# Reading the interface between a minibinder and a CHY-type domain

The surface this minibinder covers on its target, a CHY-type domain-containing protein, mixes greasy and polar chemistry. One part displays methionines flanked by glutamates. Another, near the C-terminus, offers aromatic rings, histidines and basic side chains.

Target sequence: MPKVYGATVDKETRCIHYHTPYDIIAIKFKCCEKYYPCFKCHNESEKHRPKRWHSDEFQVNAIMCGVCGHEMSIETYMMSEACPECDAHFNNRCKFHYHHYFEI

Starting binder, 80 residues: NRRLERIISRIMVLIKRAARRAVALRRRLQAVIRRGGPAAAGSAEGRRLQRQIAAVQRVIQRLLRRMRAHAREHDRLENQ

Modelled complex:
């Protein structure tokens, strides 16, 4: 399982900002290629300007399931309600924050 | 704001459909390359699949732009 940086609160990559039972993903940030649970964790930990994944990069494996460690592409994550490997359900409210992770 | 959340959710349904199609098209392109080697990407079928993938990516771009405007407004109201 890749290392997850930031203010995590458990082994399933929940953090101090988002820790419902469904907050189980980590995002690899384009600017540093490190996994963080959320954009707030990244922006609080890093001094560099964040860079977002453009839509022509959505085949890149930049999403990890914190339950099982499965890594998936952004487009696979976007089409999924749950991890394709372990079936753990994702937070359906994450779409409200996509503009922090993905450039268009 | 419940109205904004409904709008964003409707756009997300379309994004999920487009993303599912993109993944399926990439699998088909991979199968073409697996059967015919790297040069098969330049075949008629390979070129057609690449054009279809690019078109789906443009659909996803447009949908994300529409969703972003509503998501930024949702963030603004939630922070008040």
């Amino acid at each position: 399982m890749p290392k997850v940086y930031g203010a995590t609160v458990d082994k399933e990559t929940r953090c101090i900002h988002y820790h419902t039972p469904y907050d189980i993903i980590a995002i690899k940030f384009k600017c540093c290629e490190k996994y963080y649970p959320c954009f707030k964790c990244h922006n609080e930990s890093e001094k560099h300007r964040p860079k977002r994944w453009h839509s022509d990069e959505f085949q890149v494996n930049a999403i990890m399931c914190g339950v099982c460690g499965h890594e998936m592409s952004i487009e696979t994550y976007m089409m999924s309600e749950a991890c394709p490997e372990c079936d753990a359900h994702f937070n359906n409210r994450c779409k409200f924050h996509y503009h922090h992770y993905f450039e268009i | 704001n419940r109205r904004l959340e409904r709008i964003i959710s409707r756009i997300m349904v379309l994004i999920k459909r487009a993303a599912r199609r993109a993944v399926a098209l990439r699998r088909r392109l991979q199968a073409v390359i697996r059967r015919g080697g790297p040069a098969a990407a330049g075949s008629a079928e390979g070129r057609r699949l690449q054009r279809q993938i690019a078109a789906v990516q443009r659909v996803i771009q447009r949908l994300l732009r529409r969703m972003r405007a509503h998501a930024r407004e949702h963030d603004r109201l939630e922070n008040q």

In the starting model, binder helix 1 runs from target R93 and F96, across M78 and M79, to target E75. Binder helix 3 lies against target F58, H99 and I104. Nobody has measured binding here, so every structure and outcome below is a computed prediction.

Each mutant is built from the baseline, meaning the best design so far, and compared with it. All mutations are in the binder.

## Helix 3 and the target's C-terminus

What happens when Q61N shortens an amide side chain on helix 3?

Prediction: The modelled interface improves. Like the glutamine, the asparagine rests against target I104, but it adds a hydrogen bond to target S55. Binder Q57 also gains a bond to the backbone of S55. These polar links may outweigh the packing lost between binder A19 and target E75, and between binder I60 and target F58. Q61N joins the baseline.

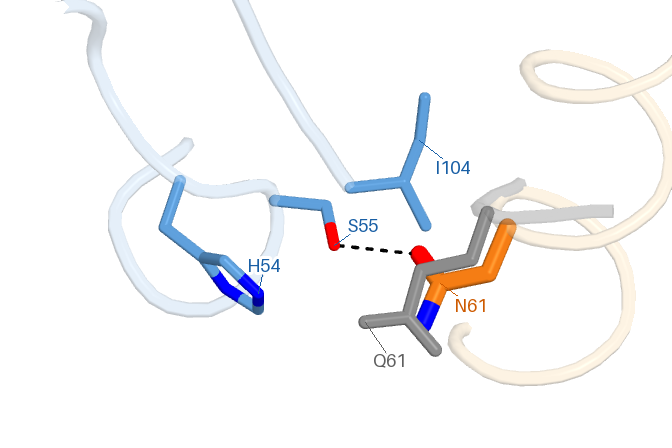
Q61N, with the old side chain in gray, the new one in orange, and target H54, S55 and I104 in blue. Here and below, any dashes link polar atoms that lie close in one sampled model; a bond that most other predictions lack is treated as absent in the text.

How does the complex respond to R68Y, which puts an aromatic ring further along helix 3?

Prediction: Predicted affinity increases. In the baseline, the arginine leans only on target I104. Tyrosine keeps that contact, settles against target Y98, H99 and F102, and hydrogen-bonds to the backbone of Y98 and F102. A broad ring tipped with a hydroxyl seems well suited to a site that offers both aromatic surface and exposed backbone. R68Y is carried forward.

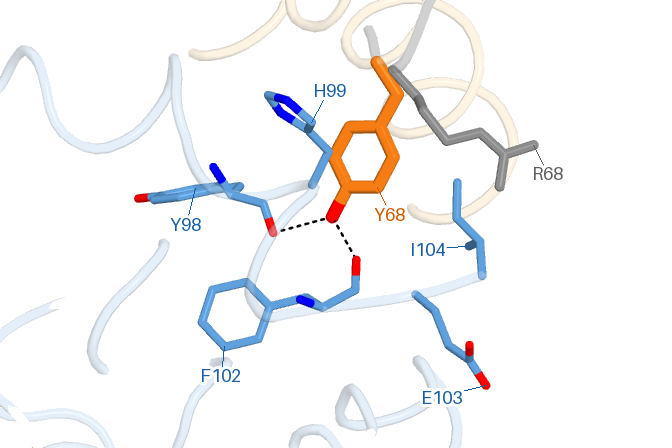
R68Y among target Y98, H99, F102, E103 and I104.

## Along helix 1

What does K16H do in the middle of helix 1?

Prediction: It is expected to reduce affinity sharply. The lysine lies along target M79 and E81, forms a salt bridge with E81, and hydrogen-bonds to the backbone of target M78 and S80. With histidine, the binder has no reliable placement. Being shorter and mostly uncharged, histidine probably cannot supply the same interactions. K16 stays.

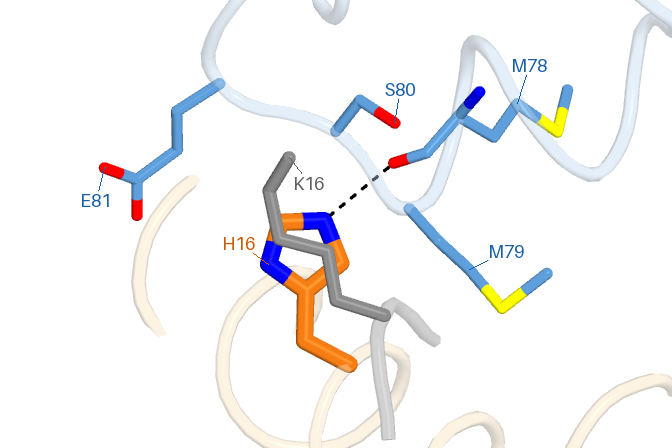
K16H beside target M78, M79, S80 and E81.

What follows when E5L makes the start of helix 1 more hydrophobic?

Prediction: The modelled interface deteriorates. Both side chains touch target F96, but only glutamate forms a salt bridge with target R93. A new contact between binder M67 and target K95 apparently does not repay that loss, and the baseline keeps E5.

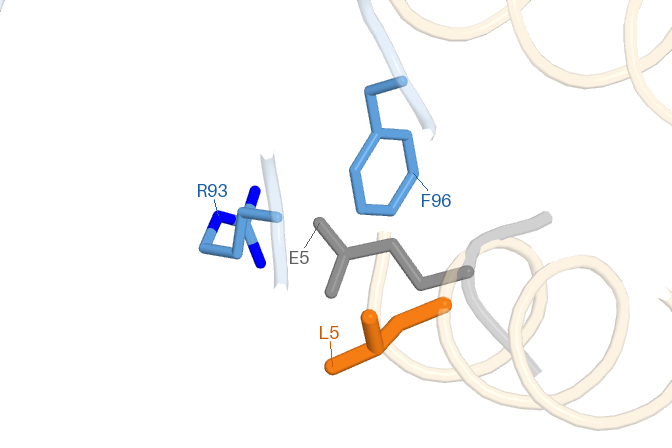
E5L next to target R93 and F96.

How does V23Y, a much larger side chain later in helix 1, affect the complex?

Prediction: It is predicted to destabilize the complex considerably. Valine touches target E75 and M79, whereas tyrosine retains only M79. Binder K16 also loses its bonds to the target backbone, and binder R26 leaves target Q59. Losses on both sides of the mutation suggest that the ring disturbs how the helix sits. V23 remains.

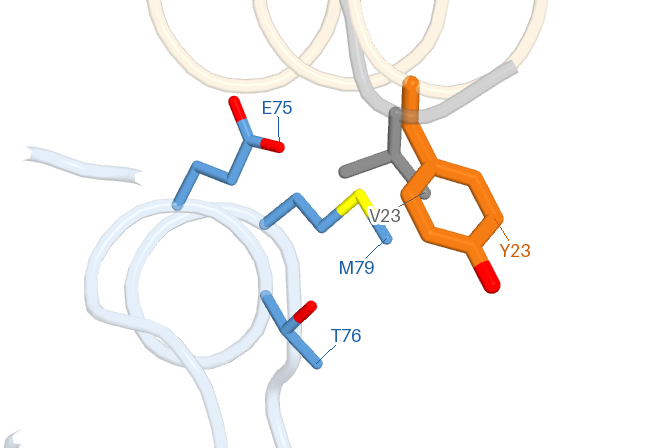
V23Y with target E75, T76 and M79.

## The methionine patch and the histidine-rich stretch

What is the combined effect of K16A and R26G on helix 1 and Y68F on helix 3?

Prediction: Predicted affinity decreases steeply, and the binder's position becomes uncertain. Alanine removes the charge that pairs with target E81. Glycine removes an arginine that touches target Q59 and forms a salt bridge with target E75, and it may also loosen the helix. Phenylalanine lacks the hydroxyl that bonds to the target backbone. Any of these could contribute, and none is kept.

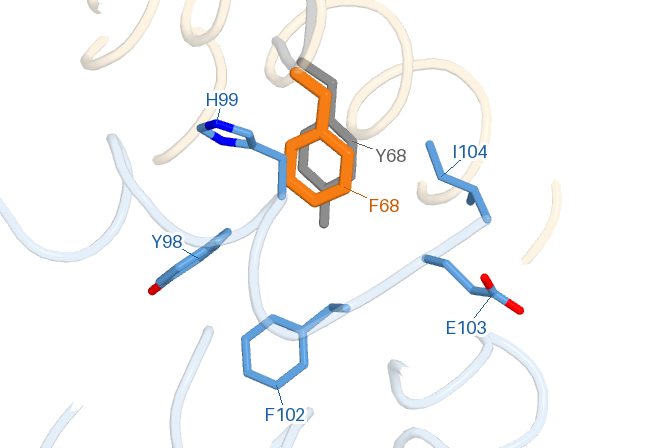
Y68F, superimposed on the baseline pose, with target Y98, H99, F102 and I104.

What about K16M together with R65W and A71S on helix 3?

Prediction: The modelled interface deteriorates badly, leaving no dependable arrangement to inspect. Methionine has much of lysine's length but no charge for target E81. Tryptophan adds bulk where binder R65 meets target I104, and serine adds polarity where binder A71 grazes target F96 and H99. Their effects cannot be separated, and the baseline stands.

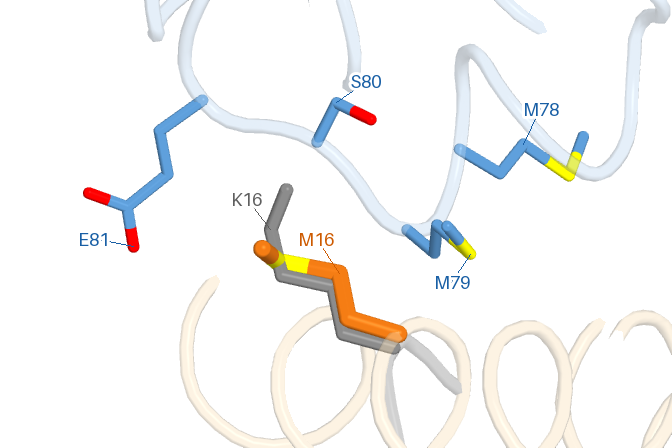
K16M near target M78, M79, S80 and E81.

How does the binder fare with E5V and K16T on helix 1, plus D75L near the end of helix 3?

Prediction: This mutant is expected to reduce affinity greatly, and it finds no convincing position on the target. The mutations remove the charged partners of target R93 and E81, along with the aspartate that touches target H99 and hydrogen-bonds to H100. Lost polar pairing is a plausible cause, though each mutation's share is unknown. All are set aside.

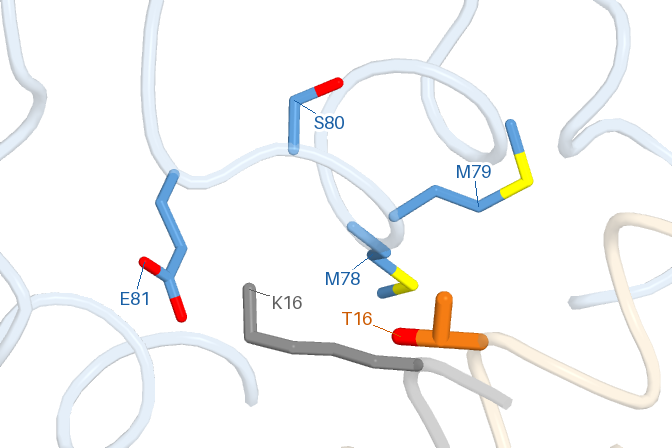
K16T facing target M78, M79, S80 and E81.

What does K16I, a branched hydrophobic residue, do by itself?

Prediction: It is predicted to destabilize the complex severely, and the binder cannot be placed with confidence. Isoleucine could in principle suit the target's methionines, but it cannot pair with target E81. Together with K16H, this suggests that the site favors a long side chain with a positive tip. The lysine is retained.

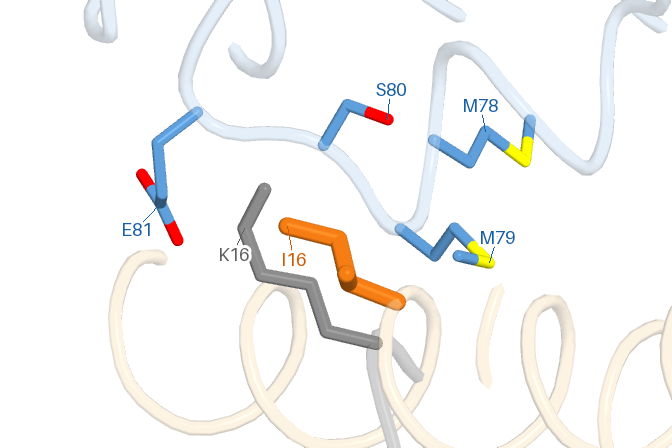
K16I, overlaid on the baseline pose, with target M78, M79, S80 and E81.

## Around the edges of the site

What results from combining R20W on helix 1 with N61R and D75E on helix 3?

Prediction: The combination is expected to enhance affinity. Tryptophan takes over the arginine's contact with target M79. Binder R61 rests on target S55 and I104 without the asparagine's hydrogen bond. The new binder E75 hydrogen-bonds to both target H99 and H100 and lies against H100, whereas the aspartate bonds only to H100.

The glutamate's extra reach may help, but no mutant isolates it. Meanwhile, binder V23 parts from target E75, and binder K16 loses its backbone bonds while keeping its salt bridge, which hints that those bonds are dispensable. All three mutations enter the baseline.

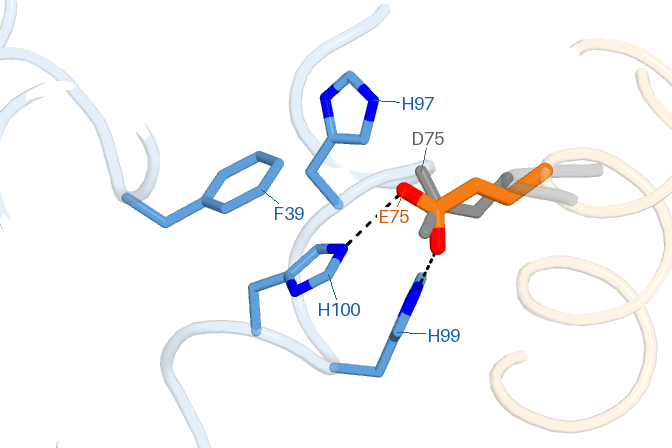
D75E with target F39, H97, H99 and H100.

What happens when R61L makes this helix 3 position nonpolar?

Prediction: Predicted affinity decreases markedly. Leucine only brushes target S55 and I104, where arginine sits against both. Elsewhere, binder Y68 loses its bonds to the target backbone, and binder R26 loses its salt bridge with target E75. Changes on both helices suggest that the whole binder shifts. R61 stays.

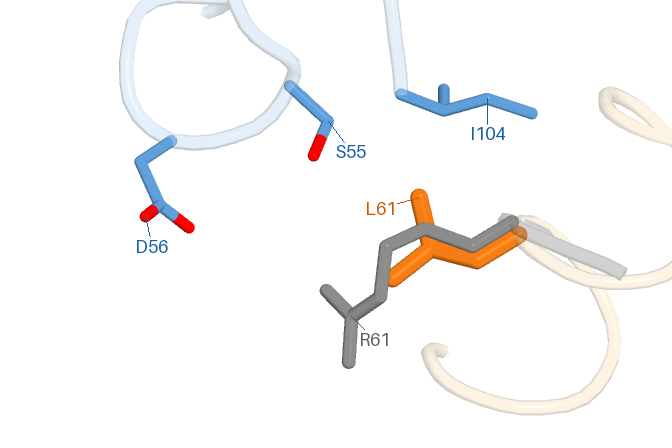
R61L beside target S55, D56 and I104.

How do K16Y, Q57T and E78Q behave together?

Prediction: The modelled interface deteriorates greatly, with no trustworthy bound structure. In the baseline, neither binder Q57 nor binder E78 touches the target consistently, while K16 meets target M79 and pairs with E81. K16Y is therefore the likeliest cause, in line with the single mutants there, although the others may contribute. The baseline is unchanged.

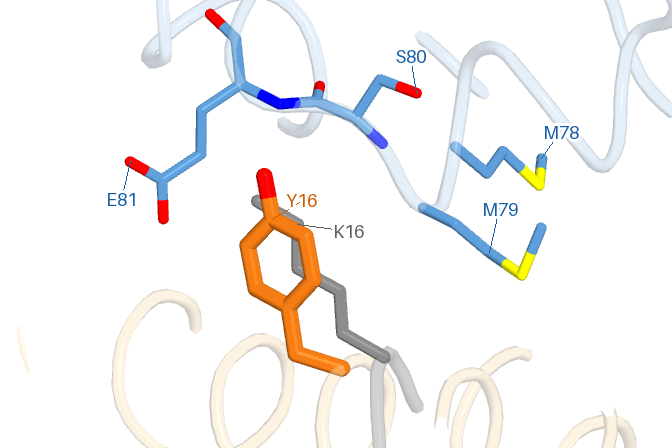
K16Y alongside target M78, M79, S80 and E81.

What does R26S do toward the end of helix 1?

Prediction: A large decrease in predicted affinity follows, and the binder's placement becomes unreliable. The arginine forms a salt bridge with target E75. Serine is short and neutral, so losing that charge pair is a likely explanation. R26 is kept.

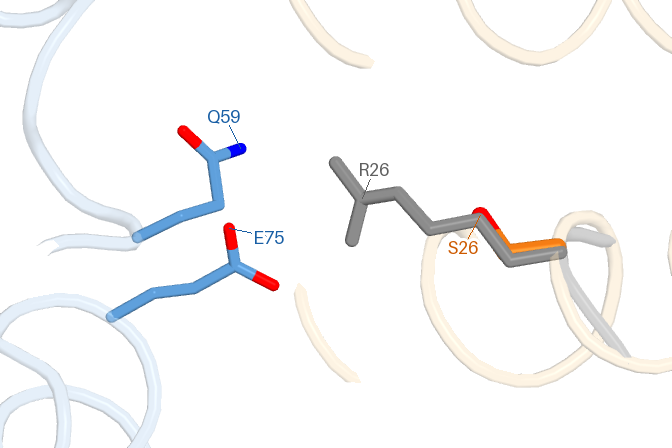
R26S, superimposed on the baseline pose, with target Q59 and E75.

What if R61E reverses a charge on helix 3?

Prediction: Predicted affinity is essentially unchanged. Glutamate preserves the arginine's contacts with target S55 and I104 and adds a hydrogen bond to S55. Considering the amides and leucine too, polarity seems to matter more here than the sign of the charge. With no clear gain, the baseline keeps R61.

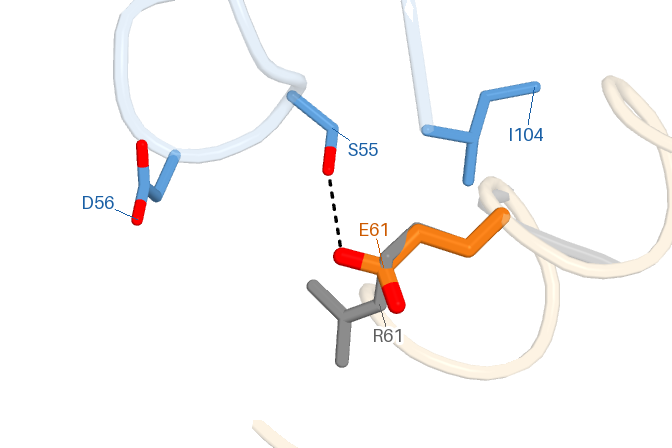
R61E near target S55, D56 and I104.

## The middle of helix 1

How does the interface respond when A19L enlarges a small hydrophobic side chain?

Prediction: The mutation is predicted to stabilize the complex. Alanine reaches only target M79, while leucine meets both M78 and M79, plausibly burying more of their flexible, nonpolar surface. Binder R26 also regains its contact with target Q59, although binder R61 moves off target S55. A19L is carried forward.

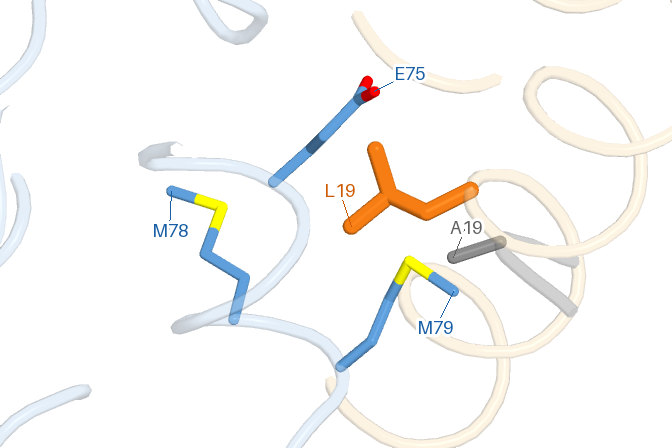
A19L with target E75, M78 and M79.

What comes of L19K combined with A71S and H74V on helix 3?

Prediction: The mutant is expected to reduce affinity substantially, and no credible bound arrangement emerges. Lysine brings a charge to where leucine covers target M78 and M79. Serine replaces an alanine that now rests on target F96, and valine replaces a histidine that only skims target R93 and F96. Charge against the methionines is a reasonable suspect, but it is not tested alone. None of these mutations is adopted.

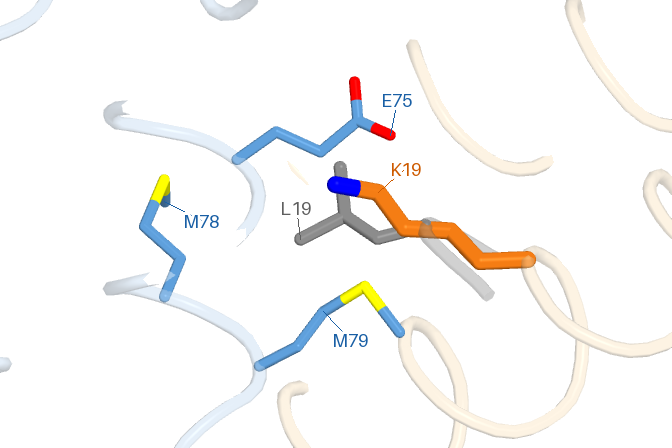
L19K beside target E75, M78 and M79.

## The whole interface

The top-ranked design differs from the start by A19L, R20W, Q61R, R68Y and D75E. Its predicted affinity is far higher, and its interface is modelled with confidence.

Its sequence: NRRLERIISRIMVLIKRALWRAVALRRRLQAVIRRGGPAAAGSAEGRRLQRQIAAVQRVIRRLLRRMYAHAREHERLENQ

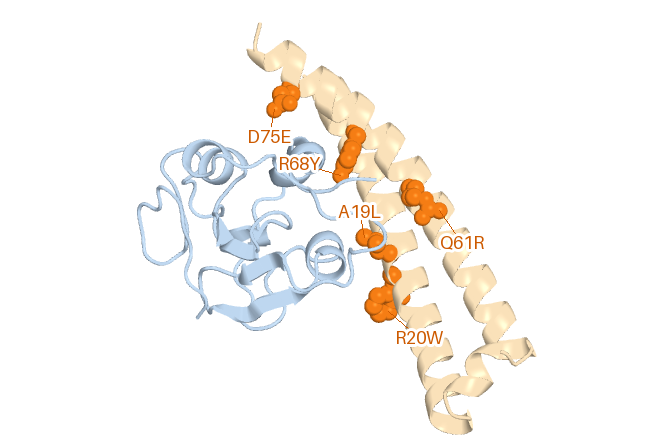
The whole final complex, with the target in pale blue, the binder in pale orange, and side chains that differ from the start as orange spheres.

On helix 1, the predictions favor hydrophobic cover for target M78 and M79, supplied by binder M12, L19, W20 and V23. Size matters locally: leucine outranks alanine at position 19, but tyrosine falls far below valine at 23. Salt bridges frame this patch, joining binder E5 to target R93, binder K16 to target E81, and binder R26 to target E75. The single replacements of K16 and R26 are especially costly.

On helix 3, they favor tyrosine at binder position 68, with its ring against the target's C-terminal residues and its hydroxyl within reach of their backbone. Position 61 does best with a polar side chain, and either charge is tolerated. Glutamate at binder position 75 appears to suit target H99 and H100, though it and W20 are supported only as part of a combination.

The models argue against removing the charged partners on helix 1, placing a bulky ring at binder position 23 or leucine at 61, and, less certainly, putting a charge at 19 against the target's methionines.